Target: cupin type-2 domain-containing protein from Deinococcaceae: MEKLSVDFSSASSFRALPATVGMLTFTAGTRLPAQGVSVHAQDEVSFILKGELRATSGGESWTLREGDVTLIPAGEEHWADVVSDVTLCYVLLERPTERNAP

Starting antibody Fv, numbered sequentially along its heavy (H:) and light (L:) chains: VH: QVQLVQSGGGVVQPRRSLRLSCAASGFTEPAYLEHWVRQAPGKGLEWVAVILVEEDAIYYADSVKGRFTVSRDNSKNTLYLQMNSLRAEDTSVYYCARRSTDNTSTPPVPKIKETWGQGTLVTVSS VL: QPVLTQPPSASGSPGQRVTISCSGSSSSIRPSSANWYQQLPGTAPKLLIYSSNQRPSGVPDRFSGSKSGTSASLAISGLQSEDEAVYYCAAPDRRRRFIVVFGGGTKLTVL

The predicted pose of the binder on its target:
């Protein structure tokens, strides 16, 4: 069994193909990313374990709080402002038919 | 001011190779996405490849996978498309495109900026 | 394979409003990531709309985007003769890691 701890005394992520599971914390006032926007090749599922953030994804804005679960599809540009200290767990899902070329 | 200058096109025979270049100049902000897009004469746009710059990951259209390779020279801020085993159906105008965030606006909301090269004609004929 | 379907043509008179549709052939296409491009004859495409409804700097607000279900729409209000072009939608294919699909294009004529 592998465990992620909210205190980060252990690893912050593990890989379980076709997924990567991780945990992150952010302090209030943090901008995610620090500049610009993020986009990923994976679908991103996030579980808000603590705190509040305001996210903009796919041209829509959301307030996310403890207990919320989100899906950001692959290719969707997104960014967020951390309103109060956030702890979240994320899952990056790789699409099964996709391959990288060298 | 800002621009993508393309080079490397031309007329080639089938099964030969060609390398396209896309040189970026005048940009103050980093790209986060770069694309190759092609357009056959009289036809629509077809996506060829994308680079997720931060992830250093490259994805290809099925029609070119295994034959085309994208690379980047960061010191020259230049994107390349190596096209091997060329076929007649690869005849197209090839465009590069660069996506970044516009940092010149006063609102804290990010705005996206996308710049396209002028296009480079590749003709594959026997 | 997923397909983005656009009408092959559209038309309107100066000052009118025109809407161009873009429909996914399956649930694998997500219009929330839709882009819209304008291509004038003999030129490179220009980004008009990203993230379904956002405008880059320098694009007038008479261009707007929206989404509903598996469809995206581009609206052009206050139609001008300079708007005569081919318009493409594009979106990532949700089933594949960052494969981009273009619609077939819509030729807009300004009458």
């Amino acid at each position: 069994m592998e465990k992620l701890s909210v205190d980060f005394s252990s690893a912050s992520s593990f890989r379980a193909l076709p997924a990567t599971v991780g945990m992150l914390t952010f302090t209030a006032g943090t901008r995610l990313p620090a500049q610009g926007v993020s986009v990923h090749a994976q679908d991103e599922v996030s579980f808000i374990l603590k705190g509040e953030l305001r996210a903009t994804s796919g041209g829509e804005s959301w307030t996310l709080r403890e207990g919320d679960v989100t899906l950001i599809p692959a290719g969707e540009e997104h960014w967020a402002d951390v309103v109060s200290d956030v702890t979240l767990c994320y899952v990056l899902l790789e699409r099964p038919t996709e391959r990288n070329a060298p | 001011q800002v621009q993508l200058v393309q080079s490397g096109g031309g007329v080639v025979q089938p099964r030969r190779s060609l390398r396209l270049s896309c040189a970026a100049s005048g940009f103050t902000e980093p790209a986060y996405l770069e694309h190759w897009v092609r357009q056959a004469p009289g036809k629509g746009l077809e996506w060829v490849a994308v680079i997720l710059v931060e992830e250093d990951a490259i994805y290809y259209a099925d029609s070119v996978k295994g034959r085309f390779t994208v690379s980047r020279d960061n010191s020259k801020n230049t994107l390349y498309l190596q096209m091997n085993s060329l076929r007649a159906e690869d005849t197209s105008v090839y465009y590069c495109a660069r996506r970044s965030t516009d940092n010149t606006s006063t609102p804290p909301v990010p705005k996206i900026k996308e710049t396209w090269g002028q296009g480079t004609l590749v003709t594959v004929s026997s | 394979q997923p397909v983005l379907t656009q009408p092959p043509s559209a038309s309107g008179s100066p000052g009118q409003r025109v809407t161009i549709s873009c429909s996914g052939s399956s649930s694998s296409i997500r219009p929330s990531s839709a882009n819209w491009y304008q291509q004038l004859p003999g030129t490179a495409p220009k980004l008009l709309i990203y993230s379904s409804n956002q405008r880059p700097s320098g694009v007038p607000d008479r261009f707007s985007g929206s989404k509903s279900g598996t469809s995206a729409s581009l609206a052009i209000s206050g139609l001008q003769s300079e708007d005569e072009a081919v318009y493409y939608c594009a979106a990532p294919d949700r089933r594949r890691r960052f494969i981009v699909v273009f619609g077939g294009g819509t030729k807009l004529t300004v009458l």

Every structure and binding effect described here is computed, and none has been measured.

## Design 1

What happens if the starting antibody, our first parent sequence, changes from L to R at position H:52?

Prediction: It is predicted to bind much worse. H:L52, in CDR-H2, packs against target H40 and A41, whereas the variant has no reliable pose. A long, charged side chain probably fits poorly where a compact hydrophobic one rested. The parent sequence stays.

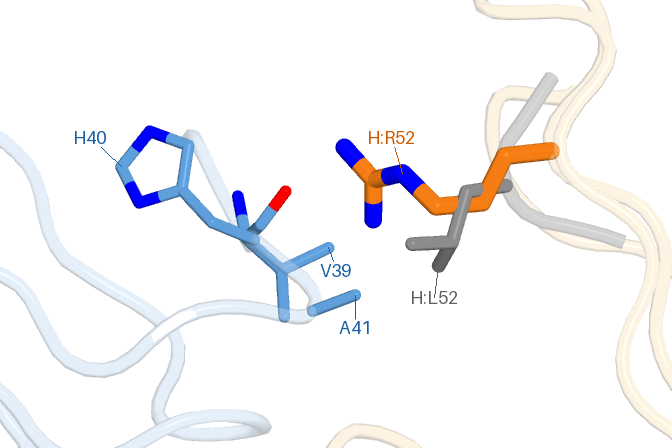
L to R at H:52, overlaid on the earlier pose near target V39, H40 and A41, with the old side chain gray, the new one orange and the target blue. Only one of the repeated predictions is pictured each time, with dashes for its possible hydrogen bonds; the discussion ignores those that don't recur across predictions.

## Design 2

Now take Y to R at position H:32, S to N at L:32, N to Y at L:53 and R to Y at L:94. How does this design fare?

Prediction: Predicted affinity falls sharply, and the substitutions are dropped. In the parent sequence, H:Y32 lies against target V37, V39 and E77 and hydrogen-bonds to E77. L:S32 hydrogen-bonds to target E76, L:N53 grazes target G59, and L:R94 forms a salt bridge with target D43. The variant cannot be placed confidently, and no single substitution can be blamed.

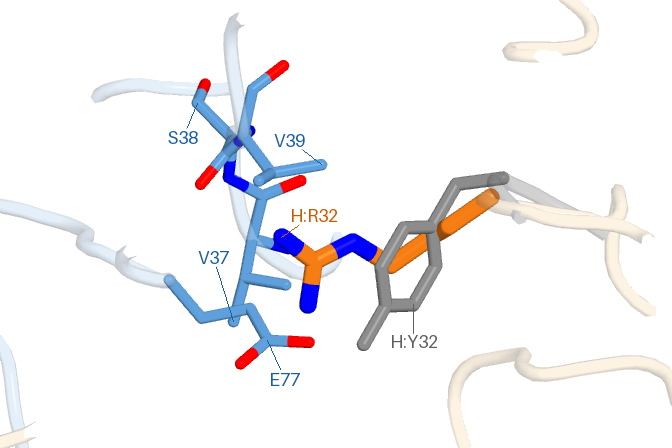
Y to R at H:32, overlaid on the earlier pose near target V37, S38, V39 and E77.

## Design 3

What follows from two substitutions in CDR-L3, R to H at position L:96 and F to Q at L:98?

Prediction: The predicted effect is neutral, so the parent sequence stays. L:96 loses its backbone hydrogen bond to target R95. L:F98 covered target V39, H40, A41 and G75, while the polar glutamine only brushes target R95. A new hydrogen bond from H:E54 to target S38 may offset some of this.

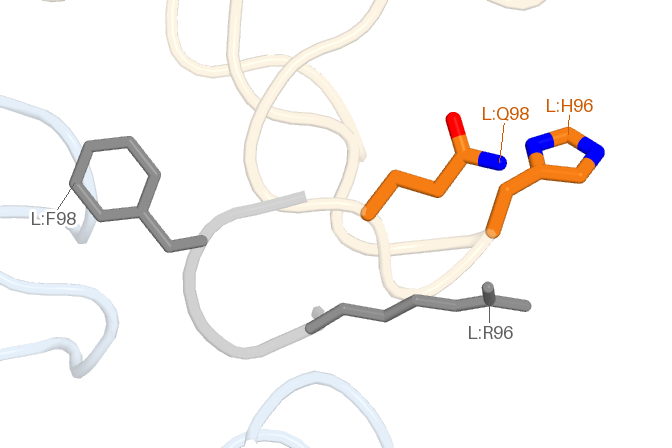
F to Q at L:98 and R to H at L:96, with the old binder overlaid on the new pose and no target residue near enough to draw.

## Design 4

Consider P to T at position H:108, V to T at H:109, R to G at L:30 and P to L at L:92. Which way does the prediction move?

Prediction: Predicted affinity holds about level, and nothing is carried forward. H:108 loses its backbone hydrogen bond to target R31, H:109 loosens against target W79, and L:30 leaves target P73. Meanwhile L:L92 packs against target A74 and G75, which the proline only skimmed. The gain and losses may cancel.

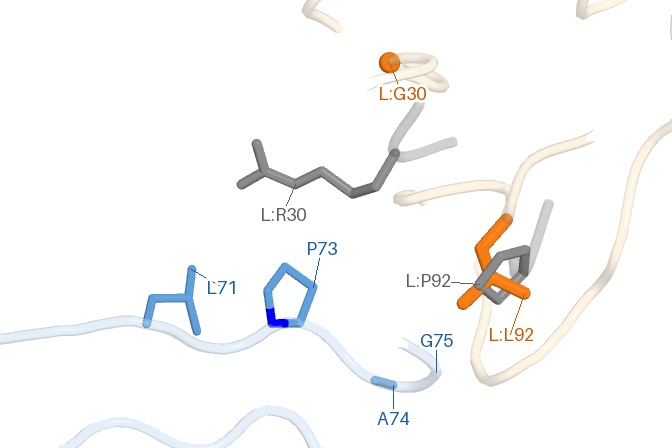
P to L at L:92 and R to G at L:30, with target L71, P73, A74 and G75.

## Design 5

What about Y to F at position H:59, I to V at H:112, S to G at L:51 and R to K at L:94?

Prediction: The design underperforms in silico and is set aside. In the parent sequence, H:Y59 rests on target A41 and E98, H:I112 on target E77 and L:S51 on target G58, while L:R94 pairs with target D43. Each substitution is modest, but each shortens or trims a contacting side chain. No dependable pose emerges to show which matters.

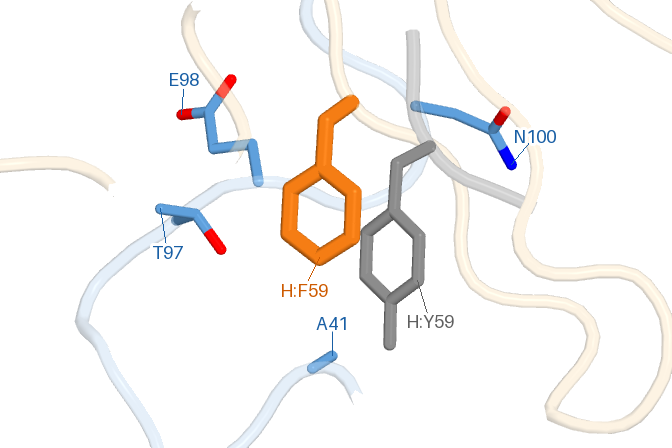
Y to F at H:59, with target A41, T97, E98 and N100.

## Design 6

Suppose we make E to Q at position H:55 and I to R at L:99. What is the effect?

Prediction: This design is predicted to bind better and becomes the parent sequence. H:E55, in CDR-H2, only skimmed target V39 through Q42. H:Q55 packs against target H40 and hydrogen-bonds to target Q42 and the A41 backbone, plausibly because an amide can donate hydrogen bonds as well as accept them. H:E54 also bonds to target S38. Neither residue at L:99 makes a lasting contact here, so the glutamine is the likelier contributor, though it is not tested alone.

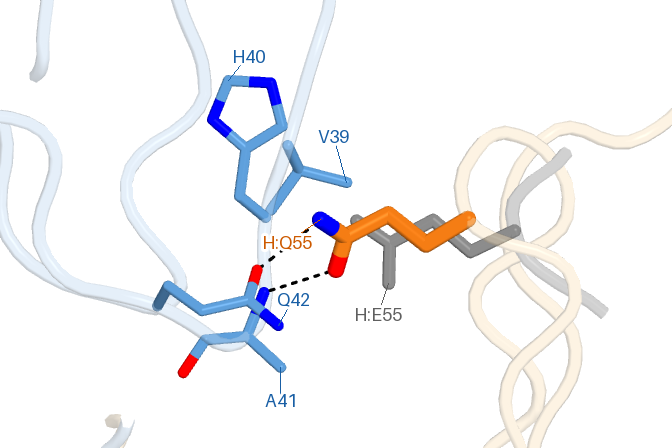
E to Q at H:55, with target V39, H40, A41 and Q42.

## Design 7

How does CDR-H3 respond to R to G at position H:99 with V to I at H:109?

Prediction: The predicted effect is strongly negative, and the parent sequence stays. H:R99 formed a salt bridge with target E77, and H:V109 lay against target W79. The variant has no trustworthy pose. Glycine removes the charge and may loosen the loop, making it the likelier cause, although crowding by isoleucine cannot be excluded.

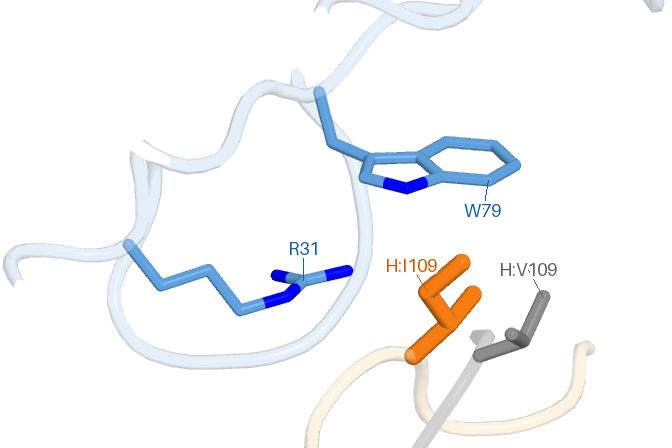
V to I at H:109, with target R31 and W79.

## Design 8

What comes of R to G at position L:30, S to A at L:33, A to V at L:34 and F to L at L:98?

Prediction: The design is predicted to bind about as well as the parent sequence, which is kept. L:30 loses target P73, L:33 moves from the edge of target G75 and E76 onto G58, and L:34 still has no stable contact. L:L98 keeps target A41 and A74 but loses G75. The pose shifts, adding a salt bridge from H:D56 to target R99 while breaking the hydrogen bonds to target S38 and E76, apparently an even trade.

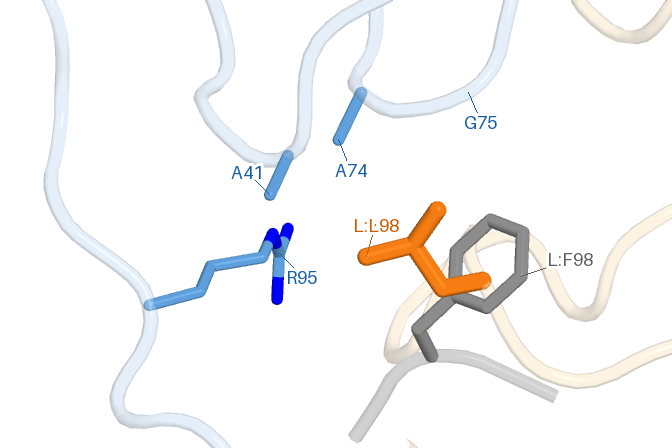
F to L at L:98, with the old binder overlaid on the new pose near target A41, A74, G75 and R95.

## Design 9

Back in CDR-H3, what do T to A at position H:101, D to Y at H:102, T to P at H:106 and P to Q at H:108 do together?

Prediction: Predicted affinity rises, and all four enter the parent sequence. H:A101 keeps the packing on target G36, which H:Y102 now brushes. H:Q108 makes a backbone hydrogen bond to target R31, where the proline had only slight contact in the parent. H:106 still has no steady partner. The unchanged H:N103 gains a hydrogen bond to the target A34 backbone and packs on Q35. The loop may be better seated, but the credit belongs to the group.

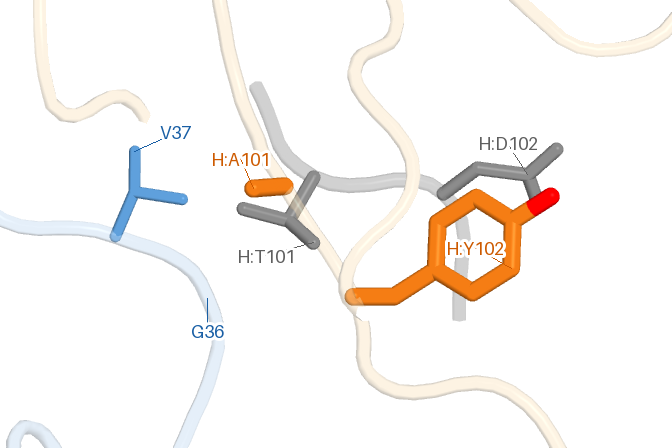
T to A at H:101 and D to Y at H:102, with target G36 and V37.

## Design 10

Next come Q to Y at position H:55, R to K at H:99, D to E at L:93 and F to L at L:98. What would you expect?

Prediction: This design is predicted to bind worse and is not kept. In a shifted pose, H:Y55 lies against target H40, A41 and Q42 but lacks the glutamine's hydrogen bonds. H:K99 preserves the salt bridge with target E77. L:93 loses its backbone bond to target R95, and L:L98 retains only target G75. The lost hydrogen bonds may outweigh new contacts from H:D56 and H:I58 to target T97 through R99.

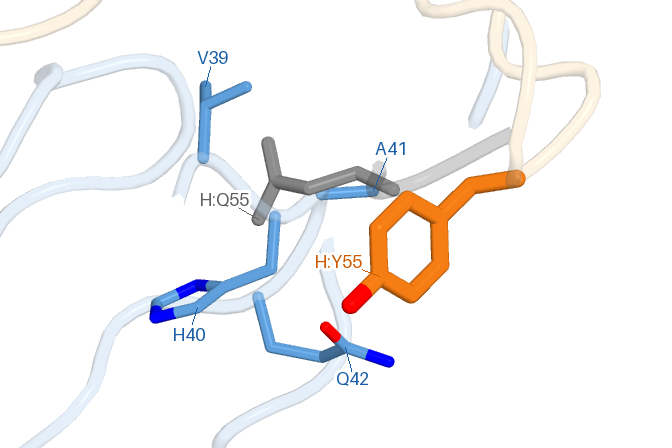
Q to Y at H:55, with the old binder overlaid on the new pose near target V39, H40, A41 and Q42.

## Design 11

And what does Q to D at position H:55 do alone?

Prediction: Predicted affinity falls, so glutamine stays. H:D55 keeps contact with target H40 and the bond to the A41 backbone, but loses the bond to Q42. The pose shifts, and H:E54 loses target S38. Of E, Q, Y and D, only Q bonds to target Q42, suggesting that both its reach and its neutral amide matter.

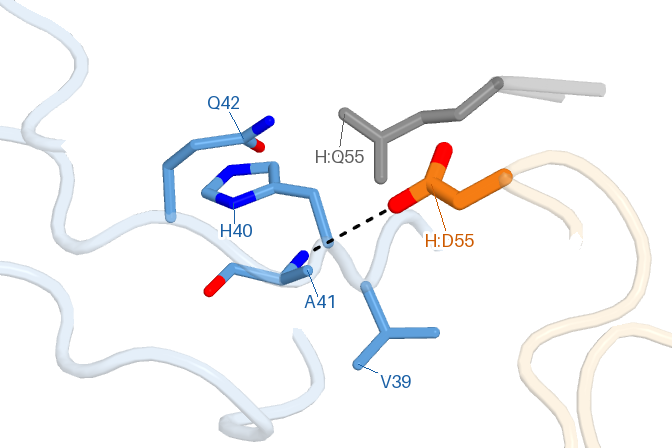
Q to D at H:55, with target V39, H40, A41 and Q42.

## Design 12

In CDR-H1, what is the effect of Y to L at position H:32?

Prediction: The design outperforms the parent sequence in silico and replaces it. H:Y32 touched target V37, V39 and E77 and hydrogen-bonded to E77, while H:L32 packs only on V39. The pose shifts, so that H:D56 forms a salt bridge with target R99 and H:I58 pairs backbone to backbone with target E98. The smaller side chain may let the antibody settle differently. Similar contacts appear in designs 8 and 10 without a predicted gain, however, so they are an incomplete explanation.

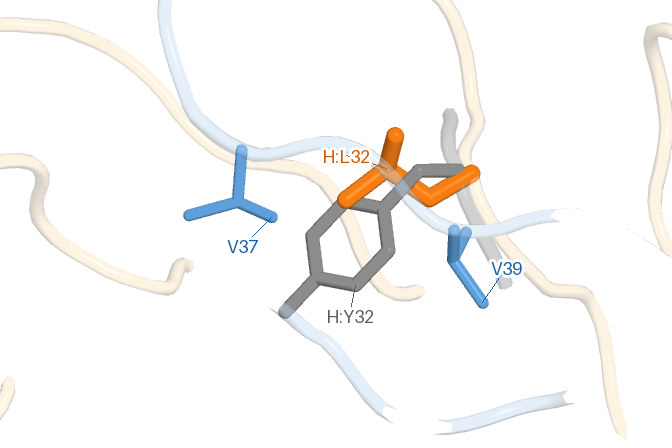
Y to L at H:32, with the old binder overlaid on the new pose near target V37 and V39.

## Design 13

What does F to L at position L:98 do with no accompanying substitution?

Prediction: Predicted affinity is essentially unchanged, and phenylalanine is retained. Leucine keeps target A41 and A74 and gives up G75. H:Y59 gains contacts with target A41 and R95, while L:S32 and L:S33 lose their bonds to the target G58 backbone. This patch seems not to require an aromatic ring.

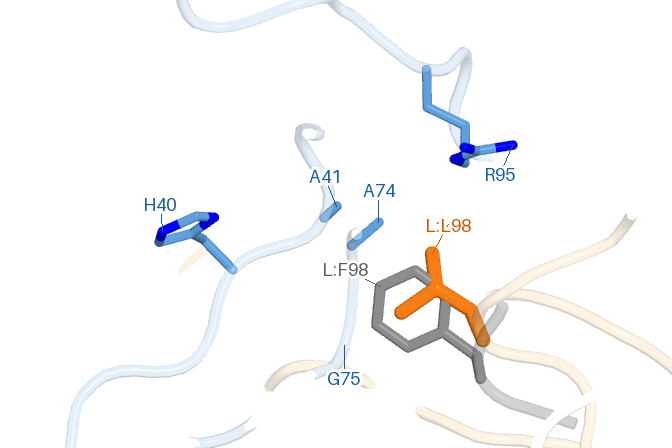
F to L at L:98, with target H40, A41, A74, G75 and R95.

## Design 14

How do L to I at position H:32, D to N at H:56, Q to S at H:108 and F to I at L:98 combine?

Prediction: The predicted effect is negative, and the parent sequence stays. H:I32 only skims target V37 and V39. Neutral H:N56 loses the salt bridge with target R99, H:S108 loses the backbone bond to target R31, and L:I98 keeps only target A74. H:I58 also loses its backbone pairing with target E98. All four sites loosen, so none can be singled out.

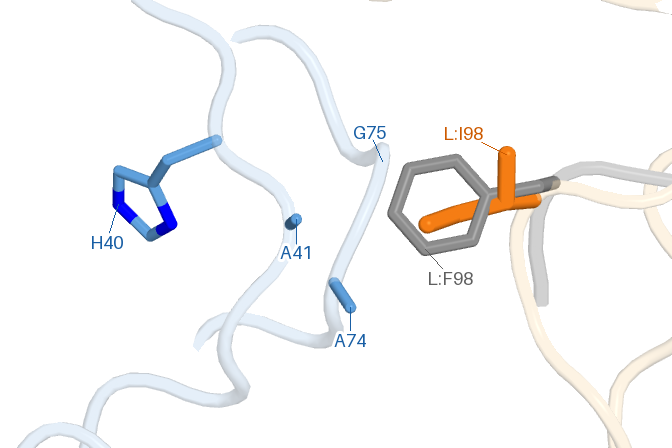
F to I at L:98, with target H40, A41, A74 and G75.

## Design 15

In CDR-L2, what follows from S to N at position L:52?

Prediction: The design underperforms in silico, so serine stays. L:S52 has no lasting target contact, and L:N52 just grazes target G58. Nearby, L:R30 loses its salt bridge with target E60, and L:S32 loses its hold on target G58 and G59. The larger side chain may disturb how CDR-L1 meets this loop.

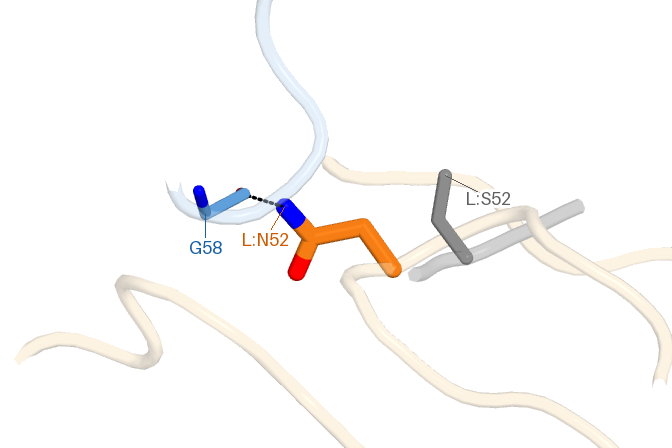
S to N at L:52, with target G58.

## The resulting antibody

Design 12 is the best overall. It carries H:L32, H:Q55, H:A101, H:Y102, H:P106, H:Q108 and L:R99, and is predicted to bind far better than the starting antibody, with a moderately confident interface.

Its sequence is: VH: QVQLVQSGGGVVQPRRSLRLSCAASGFTEPALLEHWVRQAPGKGLEWVAVILVEQDAIYYADSVKGRFTVSRDNSKNTLYLQMNSLRAEDTSVYYCARRSAYNTSPPQVPKIKETWGQGTLVTVSS VL: QPVLTQPPSASGSPGQRVTISCSGSSSSIRPSSANWYQQLPGTAPKLLIYSSNQRPSGVPDRFSGSKSGTSASLAISGLQSEDEAVYYCAAPDRRRRFRVVFGGGTKLTVL

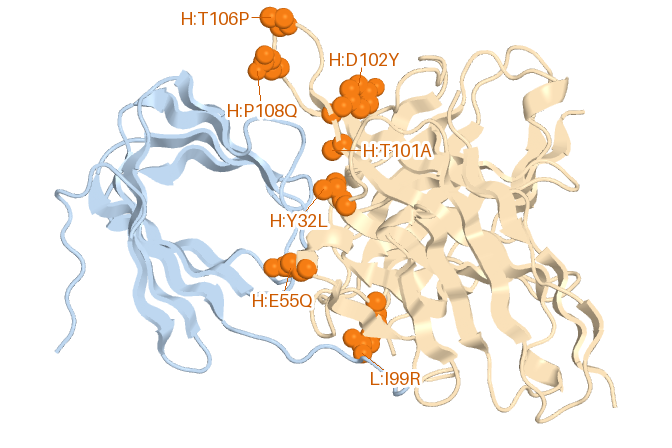
The whole final complex, with the target pale blue, the binder pale orange and side chains that differ from the start shown as orange spheres.

## What does this target want from a binder?

Along target V39 through Q42, the predictions favor leucine at H:32 and H:52 and the hydrogen-bonding amide of glutamine at H:55. These preferences have support from single substitutions.

They also favor complementary charges, though this evidence comes from grouped substitutions and modelled contacts. H:R99 pairs with target E77, and H:D56 with target R99. In the final pose, L:R30, L:R94 and L:R97 meet target E60, E76 and D43 respectively, while H:K65 and L:R99 meet target E98.

In CDR-H3, the favored loop places small or nonpolar residues, H:A101, H:V109 and H:P110, against target G36, V37 and W79, with hydrogen bonds from H:N103 and the H:Q108 backbone. L:98 is more forgiving, accepting F or L.

The predictions argue against arginine at H:52, aspartate at H:55 and asparagine at L:52 and, less directly, against removing the positive charge at H:99.